The target is a type II toxin-antitoxin system death-on-curing family toxin from Enterobacterales.

Target sequence: MNWIDADQLIHIHDRLLQYGKGVPGMPDPDRASAICSRILNRHYYEGVNDIFELAATYLVAVARGHIFNDANKRTALMTTIIFLGNNSILLQYEGFDLEELTVGAATGEYPPERVADMLRKLAGRDE

Starting nanobody, numbered sequentially along its chain: QVQLQESGGGLVQAGGSLRLSCAASGNIYSTLFLGWYRQAPGKEREFVAAITIFSFTTYADSVKGRFTISRDNAKNTVYLQMNSLKPEDTAVYYCASGISGYWGQGTQVTVSS

A model of the two together, with the target as the first chain:
Amino acid sequence: MNWIDADQLIHIHDRLLQYGKGVPGMPDPDRASAICSRILNRHYYEGVNDIFELAATYLVAVARGHIFNDANKRTALMTTIIFLGNNSILLQYEGFDLEELTVGAATGEYPPERVADMLRKLAGRDE
Amino acid sequence: QVQLQESGGGLVQAGGSLRLSCAASGNIYSTLFLGWYRQAPGKEREFVAAITIFSFTTYADSVKGRFTISRDNAKNTVYLQMNSLKPEDTAVYYCASGISGYWGQGTQVTVSS
């Protein structure tokens, strides 16, 4: 499984700020590593093997984790899409509001298992 | 808004090669996950290849081993090297953002026998 590590997560964020708006920087520089380690621990030590549950973990953890001063939700969404893409899973977003999904994950309106189910449907894997 | 501009299409004999290019600009999402789709007359659009900003690639089975996707992140440009072309590869090839249904105008590839 091809993971997103902390350096890649920061790179995604920095690229988003290059082309968008937002205050740069990280309030707590260790938080990116802690969140990425949490996701690895879910897989290796908690037995989570479903890639959509792991993708949902990225989305929720990064969106809520306050790793960056700005763009945490956009970074969470992009990280999730790239994690799935690094593992050969393509999402079909036509007509779907990915920002609403991300906000729902960040606020808790969509619990992680619902986020996983929504991502699975977008990938055509909801059998 | 995403702007996707394809180039490099044309007419080529079977067994030949072409290299397609796609320059992406606008919405940042278009620069993180890019790919190619194609549509032959009377057929549905089909996936060809995709590449992430970290250079992980995915290929349709029908092109695996013949086509190579690559990218230049500094130019926000993705390339599709198409080798060993077959008449079945004849289609309009669309550059696409892997996040939204944004498509370029397409470039025609015609492979003659």
């Amino acid at each position: 499984m091809n993971w997103i590590d902390a350096d890649q997560l920061i790179h995604i964020h920095d690229r988003l700020l290059q082309y968008g708006k937002g205050v740069p920087g990280m309030p707590d520089p260790d938080r990116a590593s802690a969140i990425c380690s949490r996701i690895l621990n879910r897989h290796y030590y908690e037995g989570v093997n479903d890639i959509f549950e792991l993708a949902a973990t990225y989305l929720v953890a990064v969106a809520r984790g306050h790793i960056f001063n700005d763009a945490n939700k956009r970074t969470a969404l992009m990280t999730t899409i790239i994690f799935l893409g690094n593992n050969s899973i393509l999402l079909q977003y036509e007509g779907f509001d990915l920002e609403e999904l991300t906000v729902g994950a960040a606020t808790g309106e969509y619990p992680p298992e619902r986020v996983a189910d929504m991502l699975r449907k977008l990938a055509g894997r909801d059998e | 808004q995403v702007q996707l501009q394809e180039s490099g299409g044309g007419l080529v004999q079977a067994g030949g090669s072409l290299r397609l290019s796609c320059a992406a600009s606008g919405n940042i999402y278009s620069t993180l996950f890019l790919g190619w789709y194609r549509q032959a007359p009377g057929k549905e659009r089909e996936f060809v290849a995709a590449i992430t900003i970290f250079s992980f690639t995915t290929y349709a089975d029908s092109v695996k081993g013949r086509f190579t996707i690559s990218r230049d992140n500094a130019k926000n440009t993705v390339y599709l090297q198409m080798n060993s072309l077959k008449p079945e590869d004849t289609a309009v090839y669309y550059c696409a953002s892997g996040i939204s249904g944004y498509w370029g105008q397409g470039t025609q590839v015609t492979v003659s026998s």

All structures and outcomes below come from computational prediction, and none has been tested experimentally.

## Mutant 1

With Y29E and F33L in CDR1 and G98L in CDR3, the binder ranks worse than the starting design, which remains the incumbent. Originally, Y29 rests against target M78, F33 covers target G85 and L90, and G98 grazes target L91. The mutant has no reliable pose, so its contacts offer no explanation.

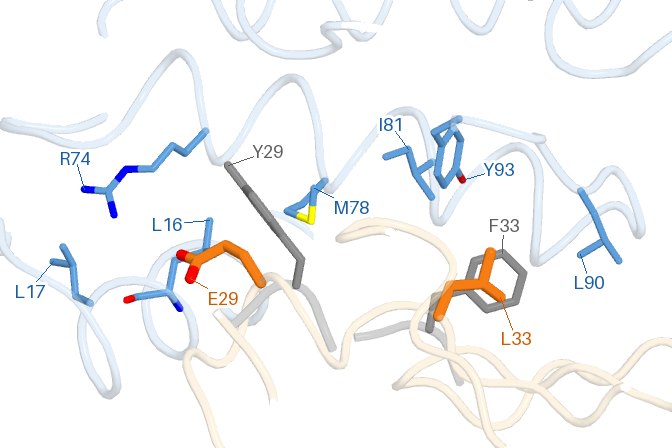
F33L and Y29E near target M78, I81 and L90, with old side chains gray, new ones orange and target residues blue. These views use one predicted model apiece and draw its polar contacts as dashes; the description keeps to bonds found in a majority of the models.

## Mutant 2

I28T paired with G98L scores far below the incumbent. Binder I28 lies against target L16 and Y19, and threonine offers them less hydrophobic surface. Without a dependable pose, however, neither mutation can be blamed.

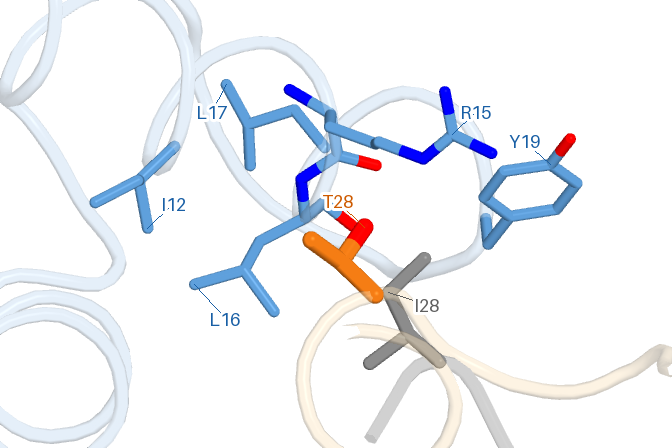
I28T near target R15, L16 and Y19.

## Mutant 3

L32A in CDR1 and I53G in CDR2 make predicted binding much weaker. Binder L32 normally meets target M78 and I82, while I53 leans on target R15. Trimming both side chains plausibly removes needed packing, though the mutant cannot be placed with confidence.

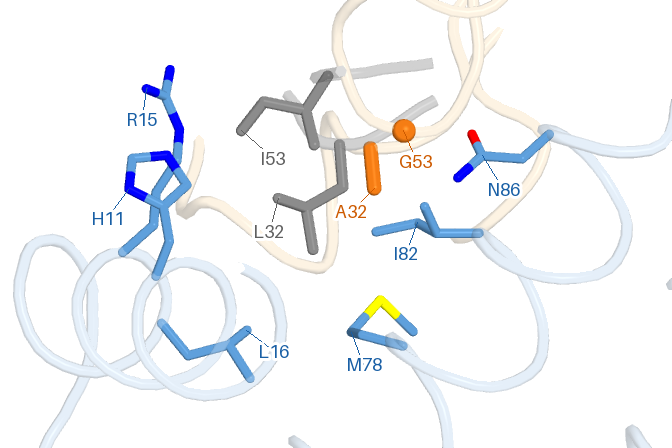
I53G and L32A beside target R15, M78 and I82.

## Mutant 4

Combining F56N in CDR2 with G98L gives a design that ranks far better and becomes the incumbent. Binder N56 keeps the phenylalanine's contact with target N86 but leaves target N2; a small polar residue may suit this polar edge. Binder L98 packs against target L90 and forms a backbone hydrogen bond to target Y93.

CDR1 also adjusts: N27 reaches target Y19, Y29 replaces I28 on target L16, and T31 hydrogen-bonds to target R15. G98L also appears in mutants 1 and 2, so its effect seems to depend on the accompanying mutations.

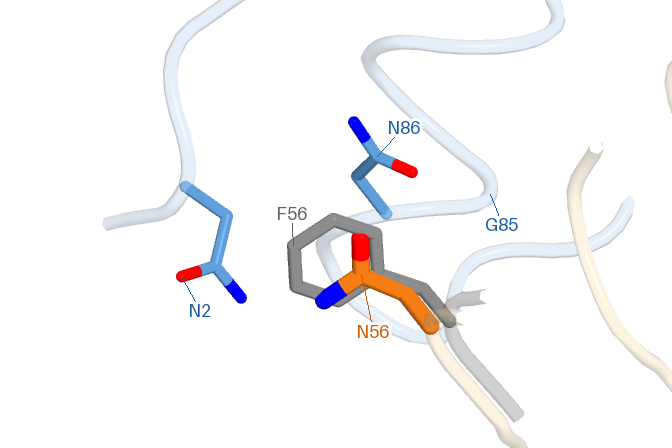
F56N with target N2, G85 and N86.

## Mutant 5

I28H and I99Y leave the ranking about level, and the incumbent stays. Binder H28 trades packing on target R15 and Q18 for packing and a hydrogen bond with target Y19. In CDR3, Y99 leaves target M78, reaches L91 and Y93, and hydrogen-bonds to the L91 backbone. Lost hydrogen bonds from binder T58 to target S88 and binder L98 to target Y93 may offset these gains.

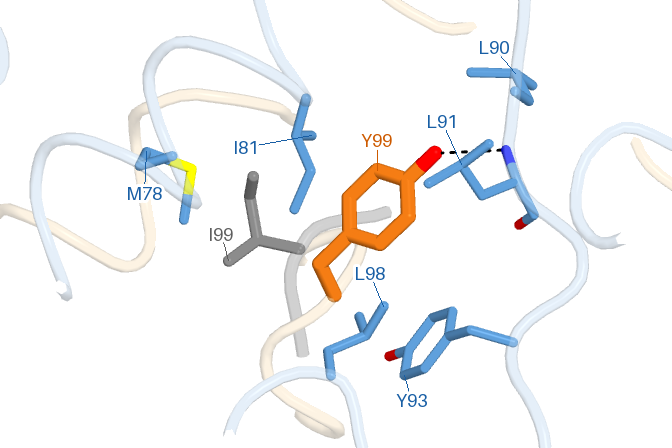
I99Y among target M78, I81, L91 and Y93.

## Mutant 6

The CDR2 mutations A50P and T58L score far below the incumbent. Binder A50 only brushes target L90, whereas T58 hydrogen-bonds to target S88. Leucine lacks the hydroxyl for such a bond and proline may distort the strand, but no trustworthy pose is available to confirm either idea.

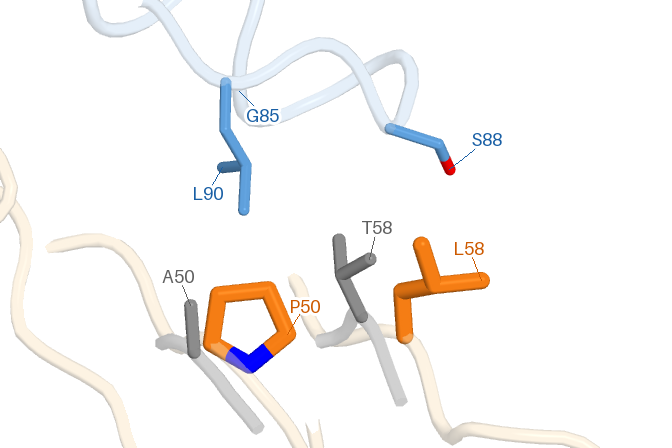
T58L and A50P near target S88 and L90.

## Mutant 7

Predicted binding is stronger with I28T and Y29H, and both are carried forward. Where binder I28 only packs against target R15 and Q18, T28 hydrogen-bonds to Q18 and the R15 backbone. Binder H29 keeps target L16 but releases Y19. The new polar contacts may explain the gain, although I28T is also part of mutant 2, so its setting seems to matter.

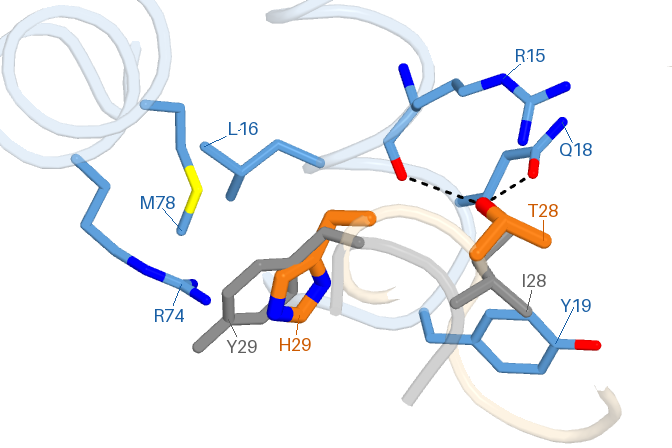
I28T and Y29H beside target R15, L16, Q18 and Y19.

## Mutant 8

A mutant bearing L32F and T57I ranks far worse. Binder L32 nestles among target I12, R15, M78 and I82, while T57 scarcely reaches target S88. A phenyl ring may crowd the leucine's niche, though the uncertain pose and the second mutation leave this open.

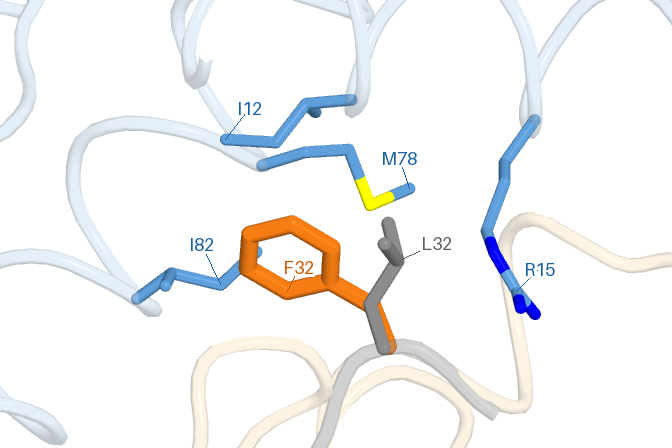
L32F amid target I12, R15, M78 and I82.

## Mutant 9

Together, H29F, F33Y and I53L score far below the incumbent. The binder adopts another pose. Its residue 29 moves from target L16 to K73, R74, L77, E99 and T102; residue 33 keeps target I81 but loses G85 and L90; and residue 53 exchanges target R15 for Y19. Even conservative mutations can accompany a rearranged interface.

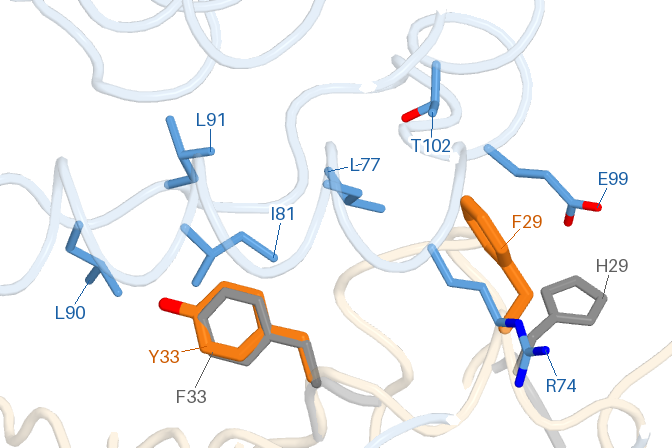
H29F and F33Y overlaid near target R74, L77, I81 and L90.

## Mutant 10

With H29E, F33L and L34M, the design ranks better and takes over as incumbent. Binder E29 stays on target L16 and adds a salt bridge to target R74, a plausible source of the gain. The smaller L33 retains target L90 but gives up I81 and G85, and residue 34 has no steady contact before or after.

Elsewhere, binder A50 settles against target L90, T57 gains a backbone hydrogen bond to target S88, and I99 leaves target I81. E29 and L33 also occur in mutant 1, so their value appears to depend on the rest of the binder.

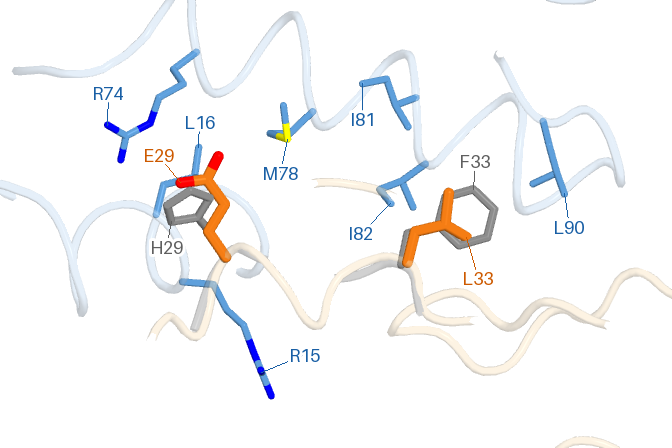
H29E and F33L with target L16, R74, I81 and L90.

## Mutant 11

G26S and N27T in CDR1 weaken predicted binding greatly. Binder residue 26 loses its faint touch on target Y19, while T27 packs there as N27 does. However, binder T28 loses its bond to the target R15 backbone, and L32 slips off target I12. The loop may need the backbone conformations that glycine and asparagine allow.

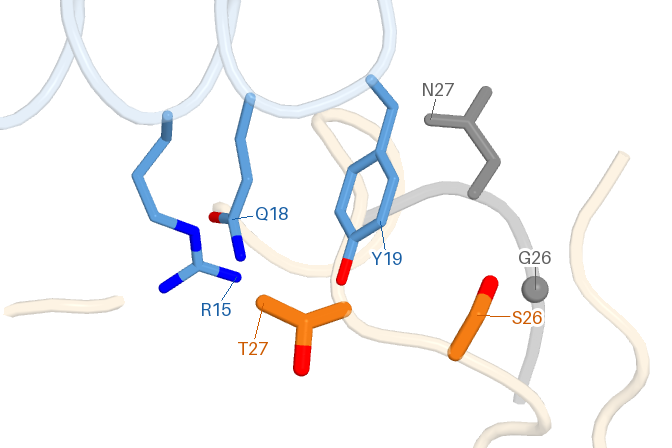
N27T and G26S overlaid beside target R15, Q18 and Y19.

## Mutant 12

The combination of E29W, N56S and I99Y ranks far worse. In a changed pose, binder W29 touches target L16, G20 and R74 but cannot form a salt bridge, and S56 loses target N86. Binder Y99 abandons target M78 and Y93 for target L77, L98 and E99, pairing backbones with the last. These contacts apparently fail to replace the old ones.

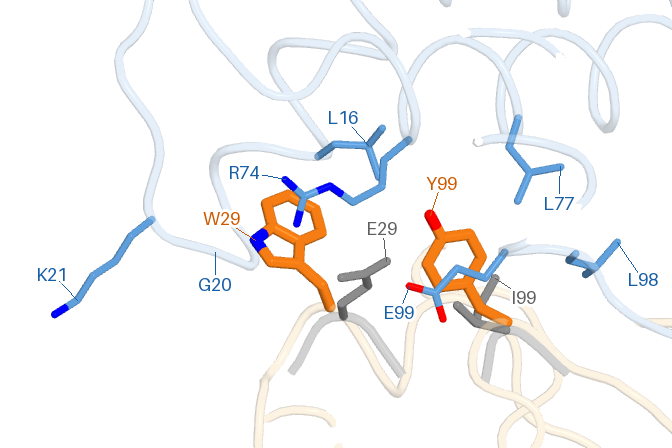
I99Y and E29W overlaid near target L16, R74, L77 and E99.

## Mutant 13

E29D with T57R scores below the incumbent. Binder D29 still touches target L16 but loses the salt bridge to R74, perhaps because aspartate is one methylene shorter. Binder R57 lacks the threonine's backbone hydrogen bond to target S88, and L32 leaves target I12. Keeping a charge does not guarantee that it reaches its partner.

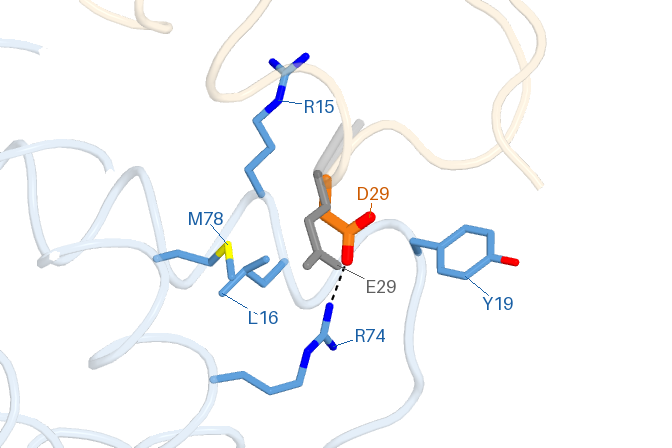
E29D near target L16 and R74.

## Mutant 14

Predicted binding is far weaker for N27V, T28D and N56Y. Binder V27 loses target Y19, D28 loses the bond to the target R15 backbone, and Y56 moves from target N86 to I82. As the pose shifts, binder T31 and E29 also release target R15 and L16, respectively, suggesting that CDR1's contacts support one another.

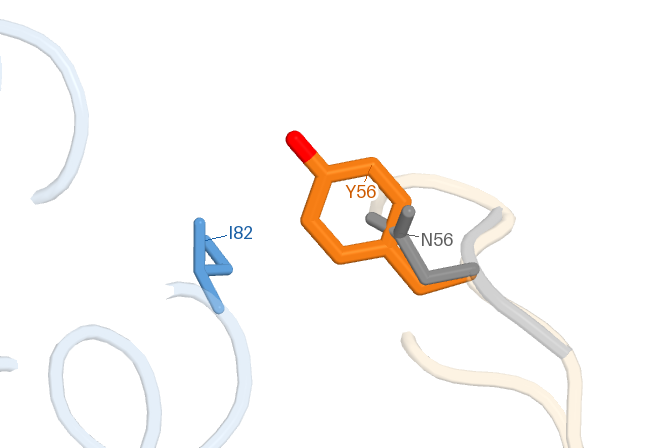
N56Y overlaid beside target I82.

## Mutant 15

M34D plus N56G ranks worse. Binder G56 only skims target G85 and N86, lacking the side chain that packs on N86. Residue 34 still has no steady target contact, but a charge at this usually buried position may disturb the nanobody. Binder L32 and L98 lose target I12 and L90, respectively, and new packing elsewhere does not compensate.

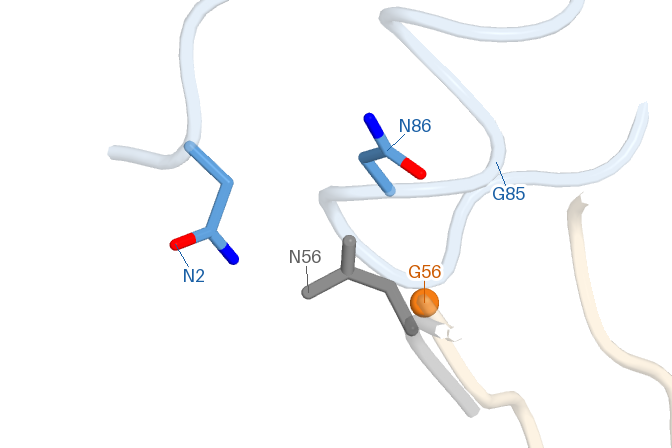
N56G with target N2, G85 and N86.

## Mutant 16

T31P, L32I and L98F put the design far below the incumbent. Proline cannot supply binder T31's hydrogen bond to target R15. In the resulting, different pose, binder I32 leaves the leucine's niche for target R74, and F98 touches target Y93 without the backbone bond or the L90 contact. The individual effects cannot be separated.

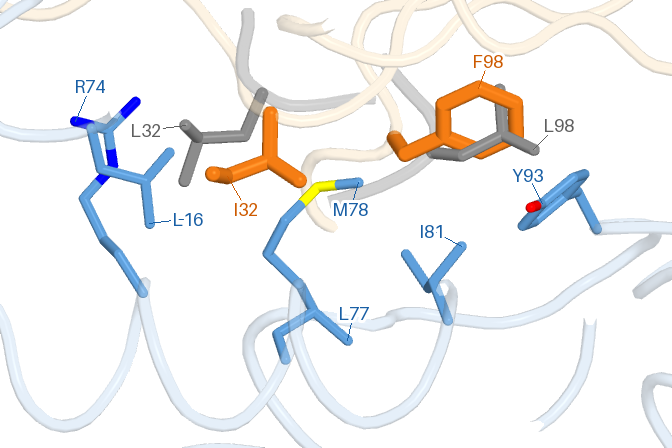
L32I and L98F overlaid near target R74, M78 and Y93.

## Mutant 17

F54Q with T58L ranks far worse. Binder F54 covers target Q8, H11, I12 and I82, whereas Q54 finds no steady partner. The binder reorients, taking residue 58 from target S88 to I12, R15 and M78. The ring may be an anchor, but T58L also occurs in mutant 6 and could contribute to the drop.

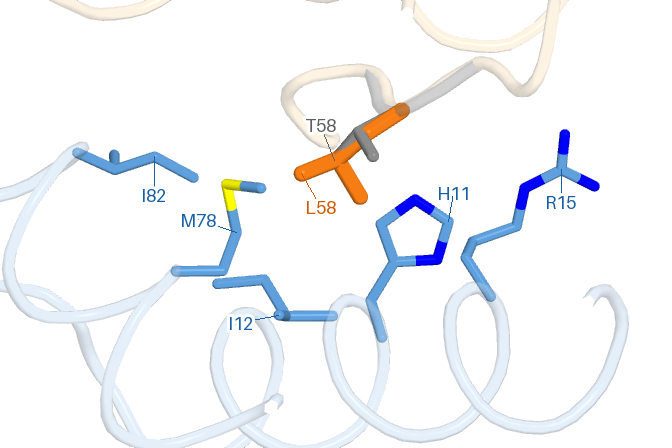
T58L overlaid near target I12, R15 and M78.

## What the predictions favor

The best design is mutant 10, which carries I28T, Y29E, F33L, L34M, F56N and G98L. It ranks far better than the start and has a confidently predicted interface.

Final sequence: QVQLQESGGGLVQAGGSLRLSCAASGNTESTLLMGWYRQAPGKEREFVAAITIFSNTTYADSVKGRFTISRDNAKNTVYLQMNSLKPEDTAVYYCASLISGYWGQGTQVTVSS

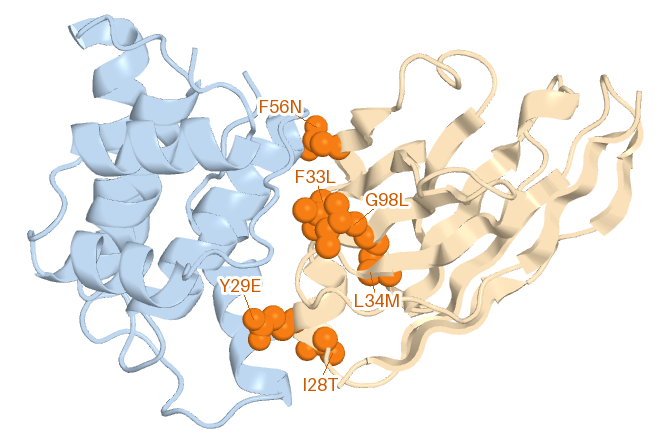
The final complex, with the target pale blue, the binder pale orange and the mutated side chains as orange spheres.

The predictions favor hydrophobic side chains on the target's helices: leucine at binder position 32 between target I12, M78 and I82, phenylalanine at 54 by target H11 and I12, and isoleucines at 53 and 99 against target R15 and M78. Binder L33, F47, A50 and L98 gather around target L90.

Around this core, they favor polar residues with the right reach. Binder T28 and T31 hydrogen-bond to target R15, E29 pairs with target R74, and T52 and N56 meet target N86. The backbones of binder T57, L98 and I99 secure the target loop at S88 and Y93.

Changes to avoid, by these predictions, include resizing binder L32, replacing G26 and N27 together, shortening E29, making 54 polar, and placing leucine at 58 or aspartate at 34. Since every mutant combines mutations, these preferences are inferences, and a residue that scores poorly in one combination can belong to a better design in another.